A binder for this site on GrlR, a negative regulator from Enterobacterales, has to cover a sheet where charged, hydroxyl-bearing and nonpolar side chains lie close together. Burying the nonpolar ones risks cutting their polar neighbors off from water. All structures and outcomes here are computed, and none has been checked by experiment.

Target sequence: MKDGIYRVTFDSNQNDYGFGIVTVRNGSINGGDHTCYYQGVFVGDKVDLRVVTYNKNNTSVFGDLDKFNLDLSFREMPGGAVFDGCVSGRSDLKLKGSMHFLDDAV

Starting minibinder, 82 residues: QKIFENFLDFMFFVEQILEEAGDRELAREFFRLFFKLFDEYPDEDSEELAKKFAKEFYELLKDKESDSIEEILKILEEYINQ

This is the structural model for those sequences.
């Protein structure tokens, strides 16, 4: 994954749709949105992404889950990447998304 | 001249227009159509996939009456013809 700042867009099979900002640097991916922050490390094209709700006025795309991990697979393409996966241990909770490169990381 | 260098740049541009117009459900439908086509044509070239997407999304929108939708339709037509 190229180092940089990315806009992420994601949709869940729980009828919710969201977007956020992430930074990719040295094989790490970190970021957040108005509800949650995310942390992970690439192992090949996969990430075990930790997601934590920090804003008590909002809910995550999976409703009542305040803290969870996502098992994500990434596919690089011109302009960024697409990704898909599920909540760890809950394959019925699925998510798809895209990452669009915005700018270099400093 | 070429408006977008790649399919993700095109997606991002349309998403921004739809979000600025406040049509969150249409933005979500746009996003879901992208993945539907990406799943149906996994080996398709990115430029050809973008043309398929633009044609299908244009057909979904052409019967709607809105100034912001007409702007999107114009952008889709320009993308298709490049």
């Amino acid at each position: 994954m190229k180092d940089g700042i990315y806009r992420v867009t994601f949709d869940s099979n729980q009828n919710d749709y969201g977007f956020g900002i992430v930074t990719v640097r040295n094989g790490s991916i970190n970021g957040g949105d108005h509800t949650c922050y995310y942390q992970g490390v690439f192992v090949g094209d996969k990430v075990d992404l930790r997601v934590v709700t920090y804003n008590k006025n909002n809910t995550s795309v999976f409703g009542d889950l305040d803290k969870f991990n996502l098992d994500l697979s990434f596919r690089e393409m011109p302009g960024g990447a697409v990704f898909d996966g599920c909540v760890s241990g809950r394959s019925d909770l699925k998510l798809k998304g895209s990452m669009h490169f915005l700018d270099d990381a400093v | 001249q070429k408006i977008f260098e790649n399919f993700l740049d095109f997606m991002f541009f349309v998403e921004q227009i739809l979000e600025e117009a406040g049509d969150r459900e249409l933005a979500r439908e746009f996003f879901r159509l992208f993945f539907k086509l990406f799943d149906e044509y996994p080996d398709e070239d990115s430029e050809e996939l973008a043309k398929k997407f633009a044609k299908e999304f244009y057909e979904l929108l052409k019967d709607k009456e809105s100034d912001s939708i007409e702007e999107i339709l114009k952008i889709l037509e320009e993308y298709i013809n490049q």

The binder's first helix runs from the target's M77 to G80 loop past H100 and R7. Its second helix crosses target Y17, D11, K96 and V82. The starting design is the first running best.

The first mutant changes E to F at position 19 in helix 1, and R to I at 24, R to N at 28 and F to V at 38 in helix 2. The modelled interaction gets weaker. Position 19 loses its salt bridge to target R7, position 24 its hydrogen bond to the target Y17 backbone, and position 28 its salt bridge to target D11. Losing these polar links together plausibly explains the decline.

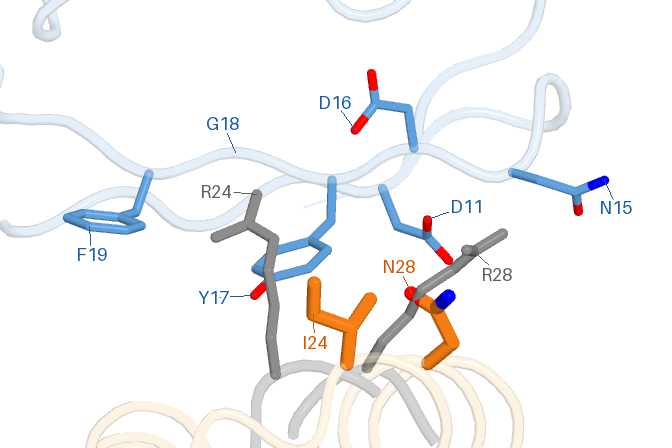
R to N at position 28 and R to I at 24 near target D11 and Y17, with old side chains gray, new ones orange and target residues blue. Throughout, dashed lines are the polar contacts of just the one model drawn; a bond that most other predictions lack is treated as absent in the text.

Next come D to Y at position 9 in helix 1, and F to S at 35, F to Y at 38 and D to I at 39 in helix 2. This mutant scores far below the start. The original acids bond to target H100 and K96, and both phenylalanines cover target V82. The mutant cannot be placed reliably, so its contacts are unknown.

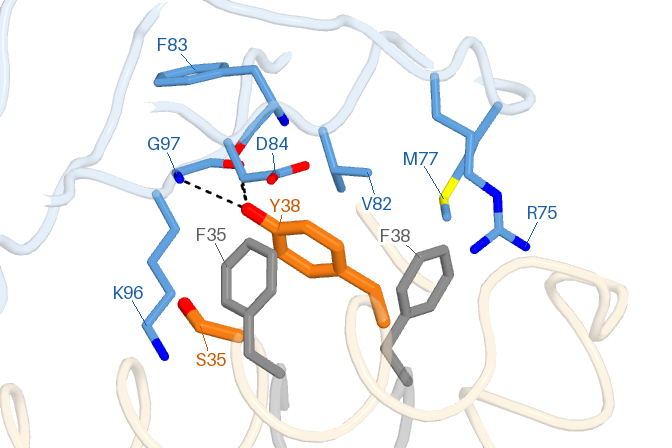
F to Y at position 38 and F to S at 35, near target R75, V82 and K96.

With F to K at position 34 alone, in helix 2, predicted affinity is much higher. The phenylalanine rests against target V82, whereas the lysine hydrogen-bonds to target S98, and binder F38 gains a backbone hydrogen bond with target R75. A flexible chain with a polar tip seems to suit this hydroxyl-bearing spot better than a ring. This becomes the running best.

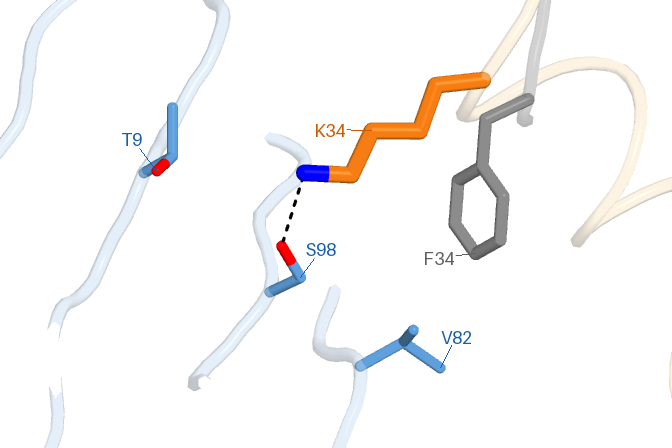
F to K at position 34, with target T9, V82 and S98.

Combining A to M at position 27 and F to I at 38 with E to K at 47, in helix 3, leaves predicted affinity about level. Binder M27 reaches target F19 as well as Y17, but I38 loses target M77, and position 47 stays out of steady contact. Gains and losses may cancel, and the mutations are not kept.

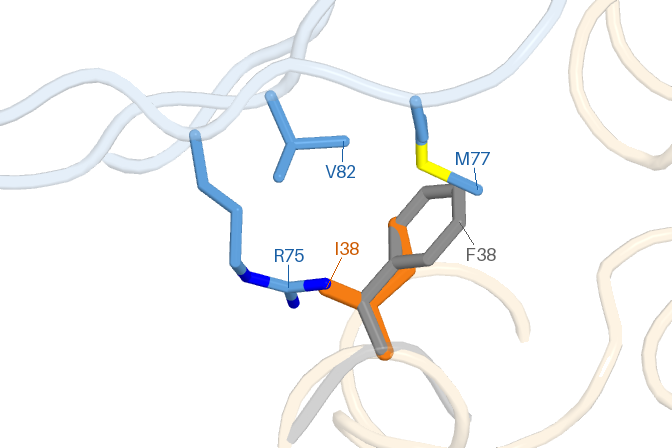
F to I at position 38, beside target R75, M77 and V82.

A to M at position 27 returns with F to I at 31 and F to L at 35, all in helix 2, and the modelled interaction gets stronger. Binder M27 and I31 both add contact with target F19, while L35 still covers target K96 and G97. Binder E15 gains a salt bridge to target R7. Aliphatic chains may fit the sheet more easily than rings, though no mutation is isolated. All three are carried forward.

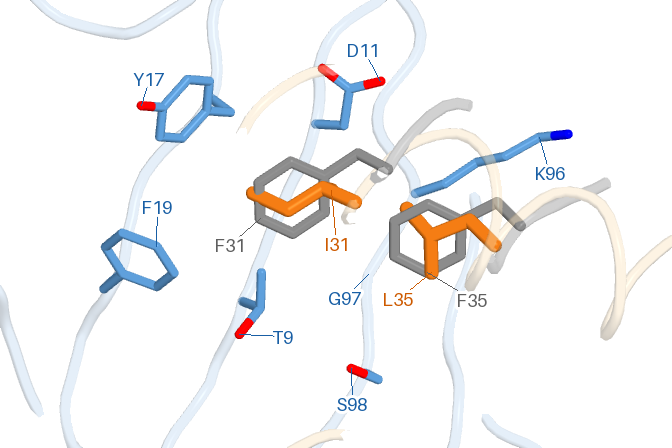
F to I at position 31 and F to L at 35, over target T9, Y17, F19 and K96.

Changing D to E at position 9, E to L at 15 and D to Y at 39 is computed to be unfavorable. Binder E9 preserves the hydrogen bond to target H100. Further along helix 1, L15 touches target F19 but cannot bond to R7 or T9, while binder Y39 replaces the salt bridge to target K96 with simple packing. The lost charge pairs are the likely cost.

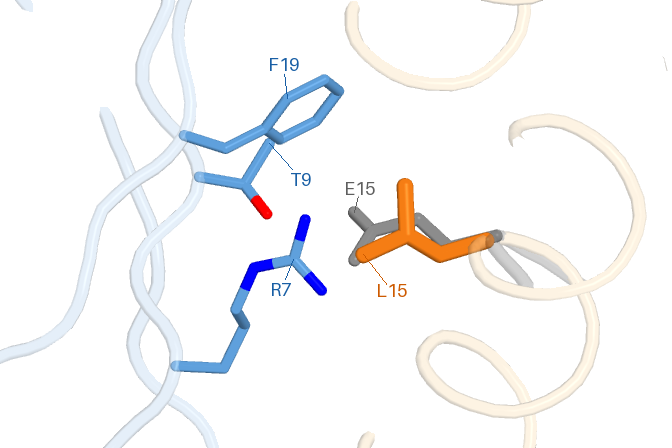
E to L at position 15, facing target R7, T9 and F19.

For D to S at position 9, F to L at 12, E to M at 15 and D to A at 39, predicted affinity is much lower. Binder L12 keeps the ring's partners, but removing the three acids removes their bonds to target H100, R7, T9 and K96. New hydrogen bonds from binder L8 and K34 apparently fail to compensate.

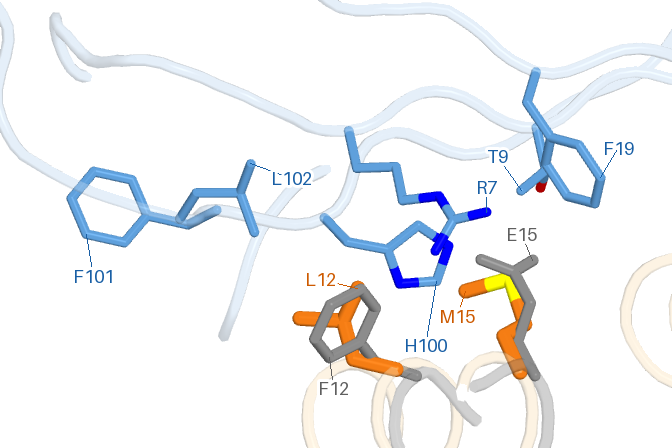
F to L at position 12 and E to M at 15, near target R7, T9, H100 and L102.

Another mutant carries E to I at position 19, F to I at 38, S to D at 46 in helix 3 and I to V at 75 in helix 4. It scores above the running best and replaces it. Binder I19 gives up a salt bridge to target R7, I38 keeps the ring's partners, D46 settles against target P78, and V75 makes no lasting contact. Elsewhere, binder F7 meets target M77 and binder R32 pairs with target D11. The gain cannot be assigned to one mutation.

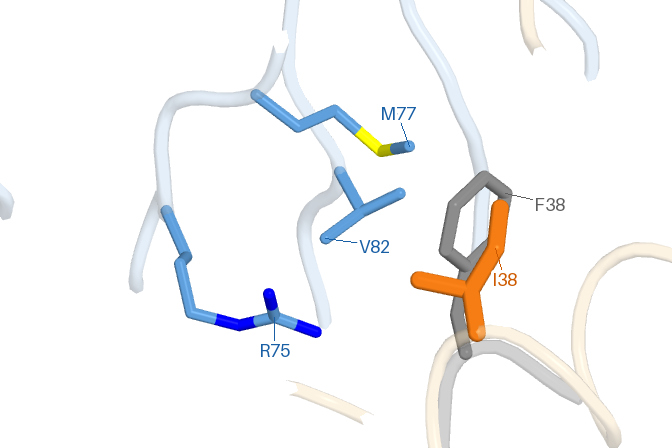
F to I at position 38, among target R75, M77 and V82.

N to S at position 6, in the loop before helix 1, makes little computed difference and is set aside. Either small polar side chain lies against target P78, suggesting that the amide adds nothing special.

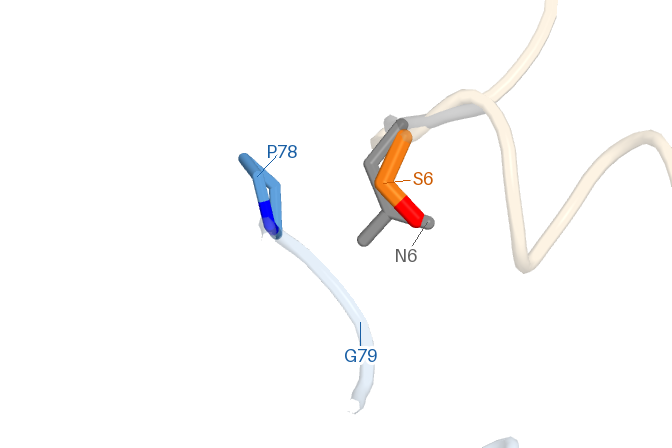
N to S at position 6, beside target P78 and G79.

With L to M at position 8, F to L at 12, R to S at 24 and R to Y at 28, the modelled interaction gets much weaker. In helix 1, M8 trades target G80 for H100, and L12 loses target R7 and L102. Binder S24 drops a salt bridge to target D16, although Y28 still meets target Y17. Thinner packing and lost charge pairing probably both contribute.

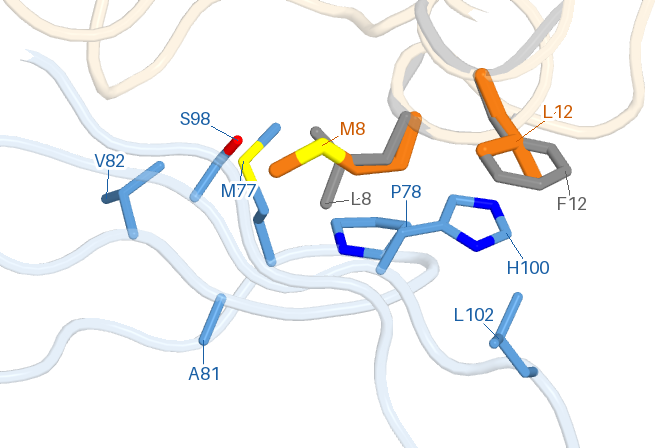
L to M at position 8 and F to L at 12, near target M77, H100 and L102.

The set N to M at position 6, D to Y at 9, E to Q at 15 and K to S at 34 is computed to be strongly unfavorable. It replaces the side chains that bond to target H100, R7, T9 and S98. No dependable bound arrangement emerges, so the cause remains unresolved.

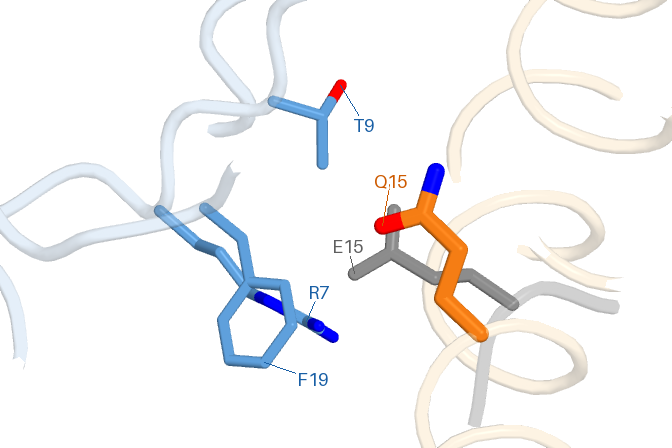
E to Q at position 15, with target R7, T9 and F19.

Mutating N to Q at position 6, L to T at 8, E to D at 15 and D to N at 39 gives much lower predicted affinity. Binder Q6 leaves target P78, and T8 only grazes that loop. The shorter D15 still pairs with target R7 but misses T9 and F19, while binder N39 exchanges the target K96 salt bridge for a hydrogen bond to R75. Reach may matter as well as charge.

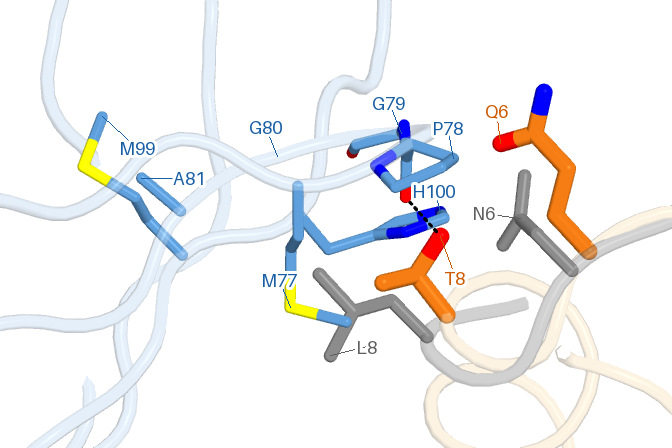
L to T at position 8 and N to Q at 6, by target M77, P78 and G79.

R to Y at position 32, in helix 2, scores level with the running best and is not adopted. The arginine bonds to target D11 and N15, whereas the tyrosine has no consistent partner. Those bonds appear dispensable, perhaps because water serves these polar groups about as well.

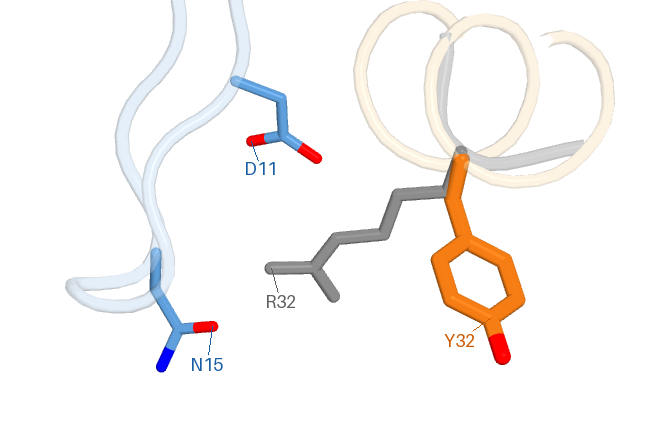
R to Y at position 32, near target D11 and N15.

Together, Q to L at position 16, M to P at 27, R to A at 28 and D to L at 46 score far below the running best. Position 16 hardly reaches target R7 either way. Binder P27 loses target F19, A28 retains target Y17, and L46 leaves target P78. Proline, lacking a backbone hydrogen-bond donor, may also distort helix 2.

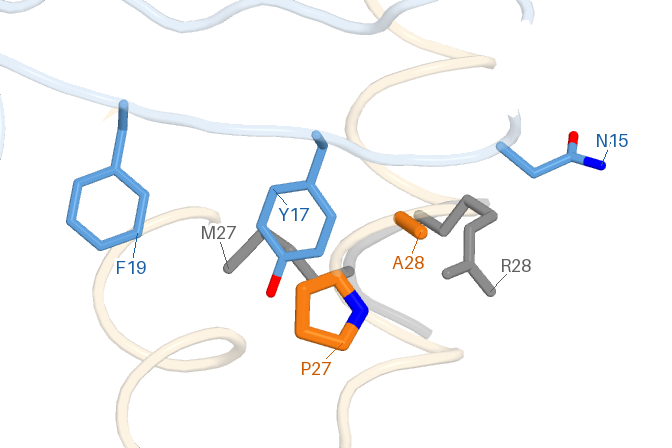
M to P at position 27 and R to A at 28, near target N15, Y17 and F19.

E to Y at position 15, on its own, weakens the modelled interaction. The ring lies against target T9 and F19, but the salt bridge to R7 and hydrogen bond to T9 disappear. Binder I31 also loses target T9 and D11. Packing seems a poor substitute for the glutamate's polar bonds.

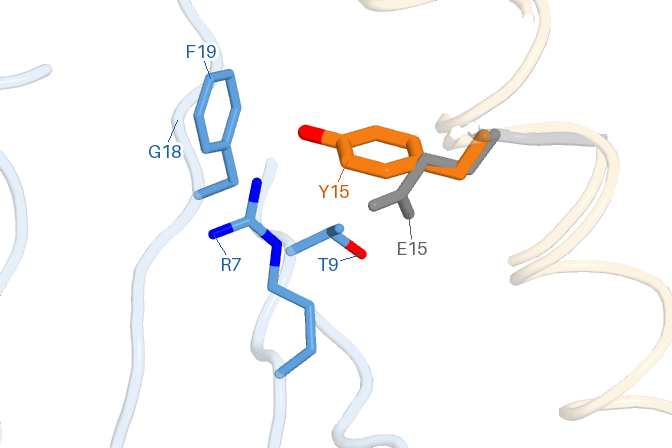
E to Y at position 15, facing target R7, T9 and F19.

After E to P at position 5, in the opening loop, and D to Q at 46, Y to A at 58 and L to I at 60, in helix 3, predicted affinity is essentially unchanged. Binder Q46 maintains contact with target P78, and the other three positions have no steady partners to lose. The running best stays.

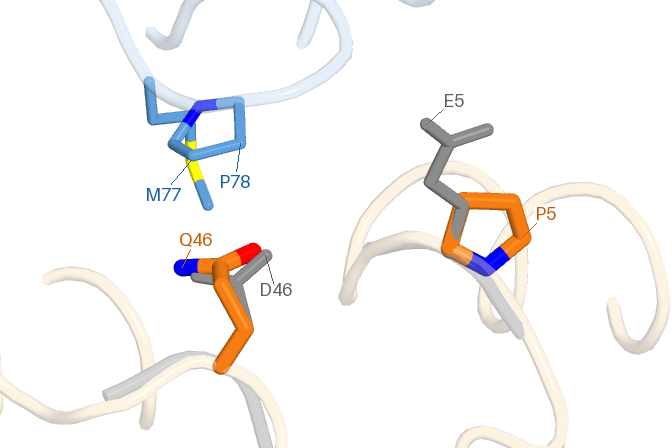
D to Q at position 46 and E to P at 5, with target M77 and P78.

A mutant with N to F at position 6, Q to M at 16, L to Y at 35 and P to R at 42, in the loop after helix 2, is computed to be highly unfavorable. Binder L35 normally lies over target K96 and G97, where a tyrosine hydroxyl might fit poorly. That is conjecture, since the mutant's placement is uncertain.

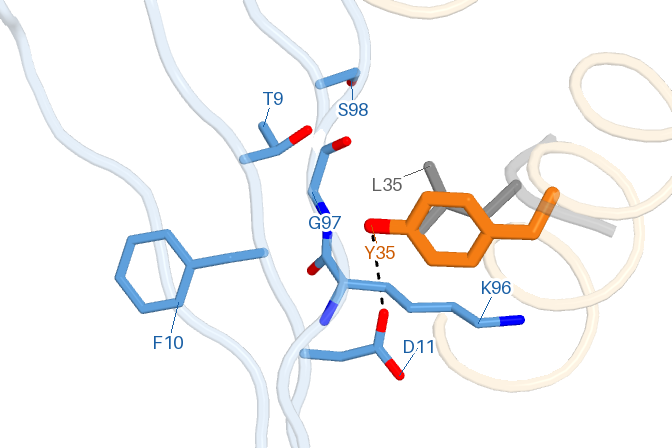
L to Y at position 35, near target D11, K96 and G97.

Y to A at position 58, now alone, is computed to be neutral and is not retained. Neither side chain engages the target from this part of helix 3.

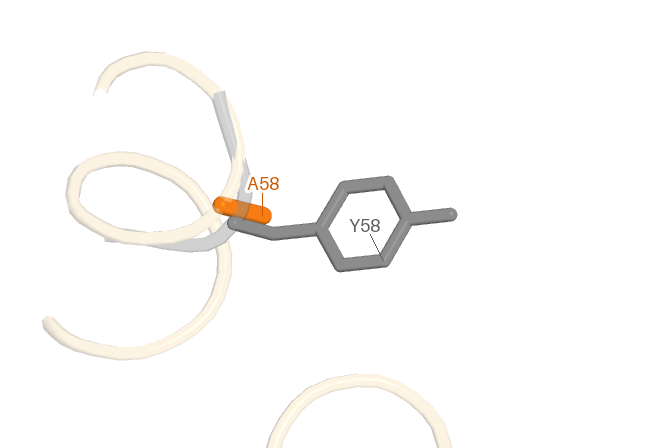
Y to A at position 58, with no target residue close enough to draw.

With L to H at position 8, F to Y at 12 and I to A at 19, all in helix 1, predicted affinity is far lower. Binder H8 and Y12 keep the same target neighbors, and A19 loses only a marginal touch on target R7. Binder F7 and D46, however, let go of target M77 and P78. Burying new polar groups against nonpolar surface may add a cost that the contacts do not reveal.

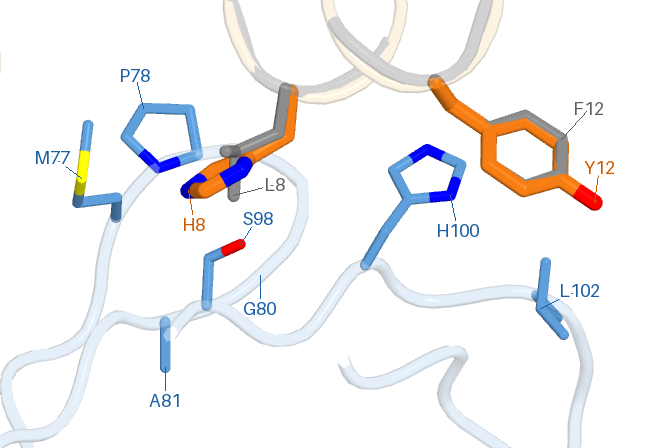
L to H at position 8 and F to Y at 12, near target M77, H100 and L102.

The best design overall scores far above the start and has a confidently predicted interface. It carries E to I at position 19, A to M at 27, F to I at 31, F to K at 34, F to L at 35, F to I at 38, S to D at 46 and I to V at 75.

Final sequence: QKIFENFLDFMFFVEQILIEAGDRELMREFIRLKLKLIDEYPDEDDEELAKKFAKEFYELLKDKESDSIEEILKVLEEYINQ

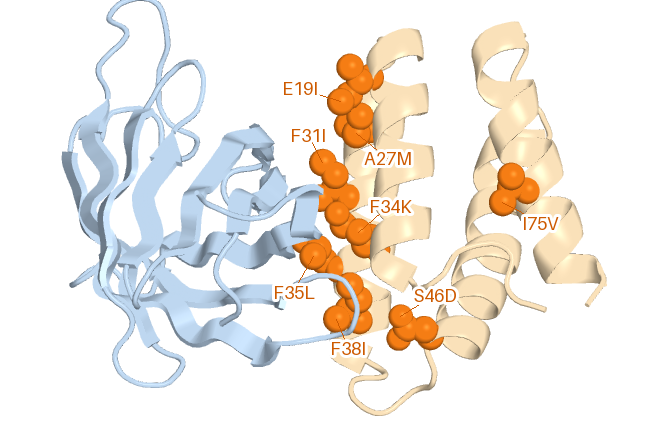
The final complex, with the target pale blue, the binder pale orange and side chains that differ from the start as orange spheres.

The predictions favor well-placed polar groups amid nonpolar packing. Single mutations support lysine over phenylalanine at binder position 34, facing target S98, and glutamate over tyrosine at 15, spanning target R7, T9 and F19. Evidence from combined mutations favors an aliphatic face on helix 2: M27 and I31 over target Y17 and F19, L35 over target K96 and G97, and I38 against target M77 and V82. It also favors keeping binder L8 on the target's M77 loop, F12 against target H100 and L102, and acids at 9 and 39 for target H100 and K96. Binder positions 6, 32 and 58 tolerate the single substitutions tried.

The predictions disfavor every mutant that replaces binder E15. Polar groups at 8 or 12, a smaller side chain at 12, loss of arginine at 24 or 28, proline at 27, and serine or tyrosine at 35 are also best avoided, although each appears only alongside other mutations.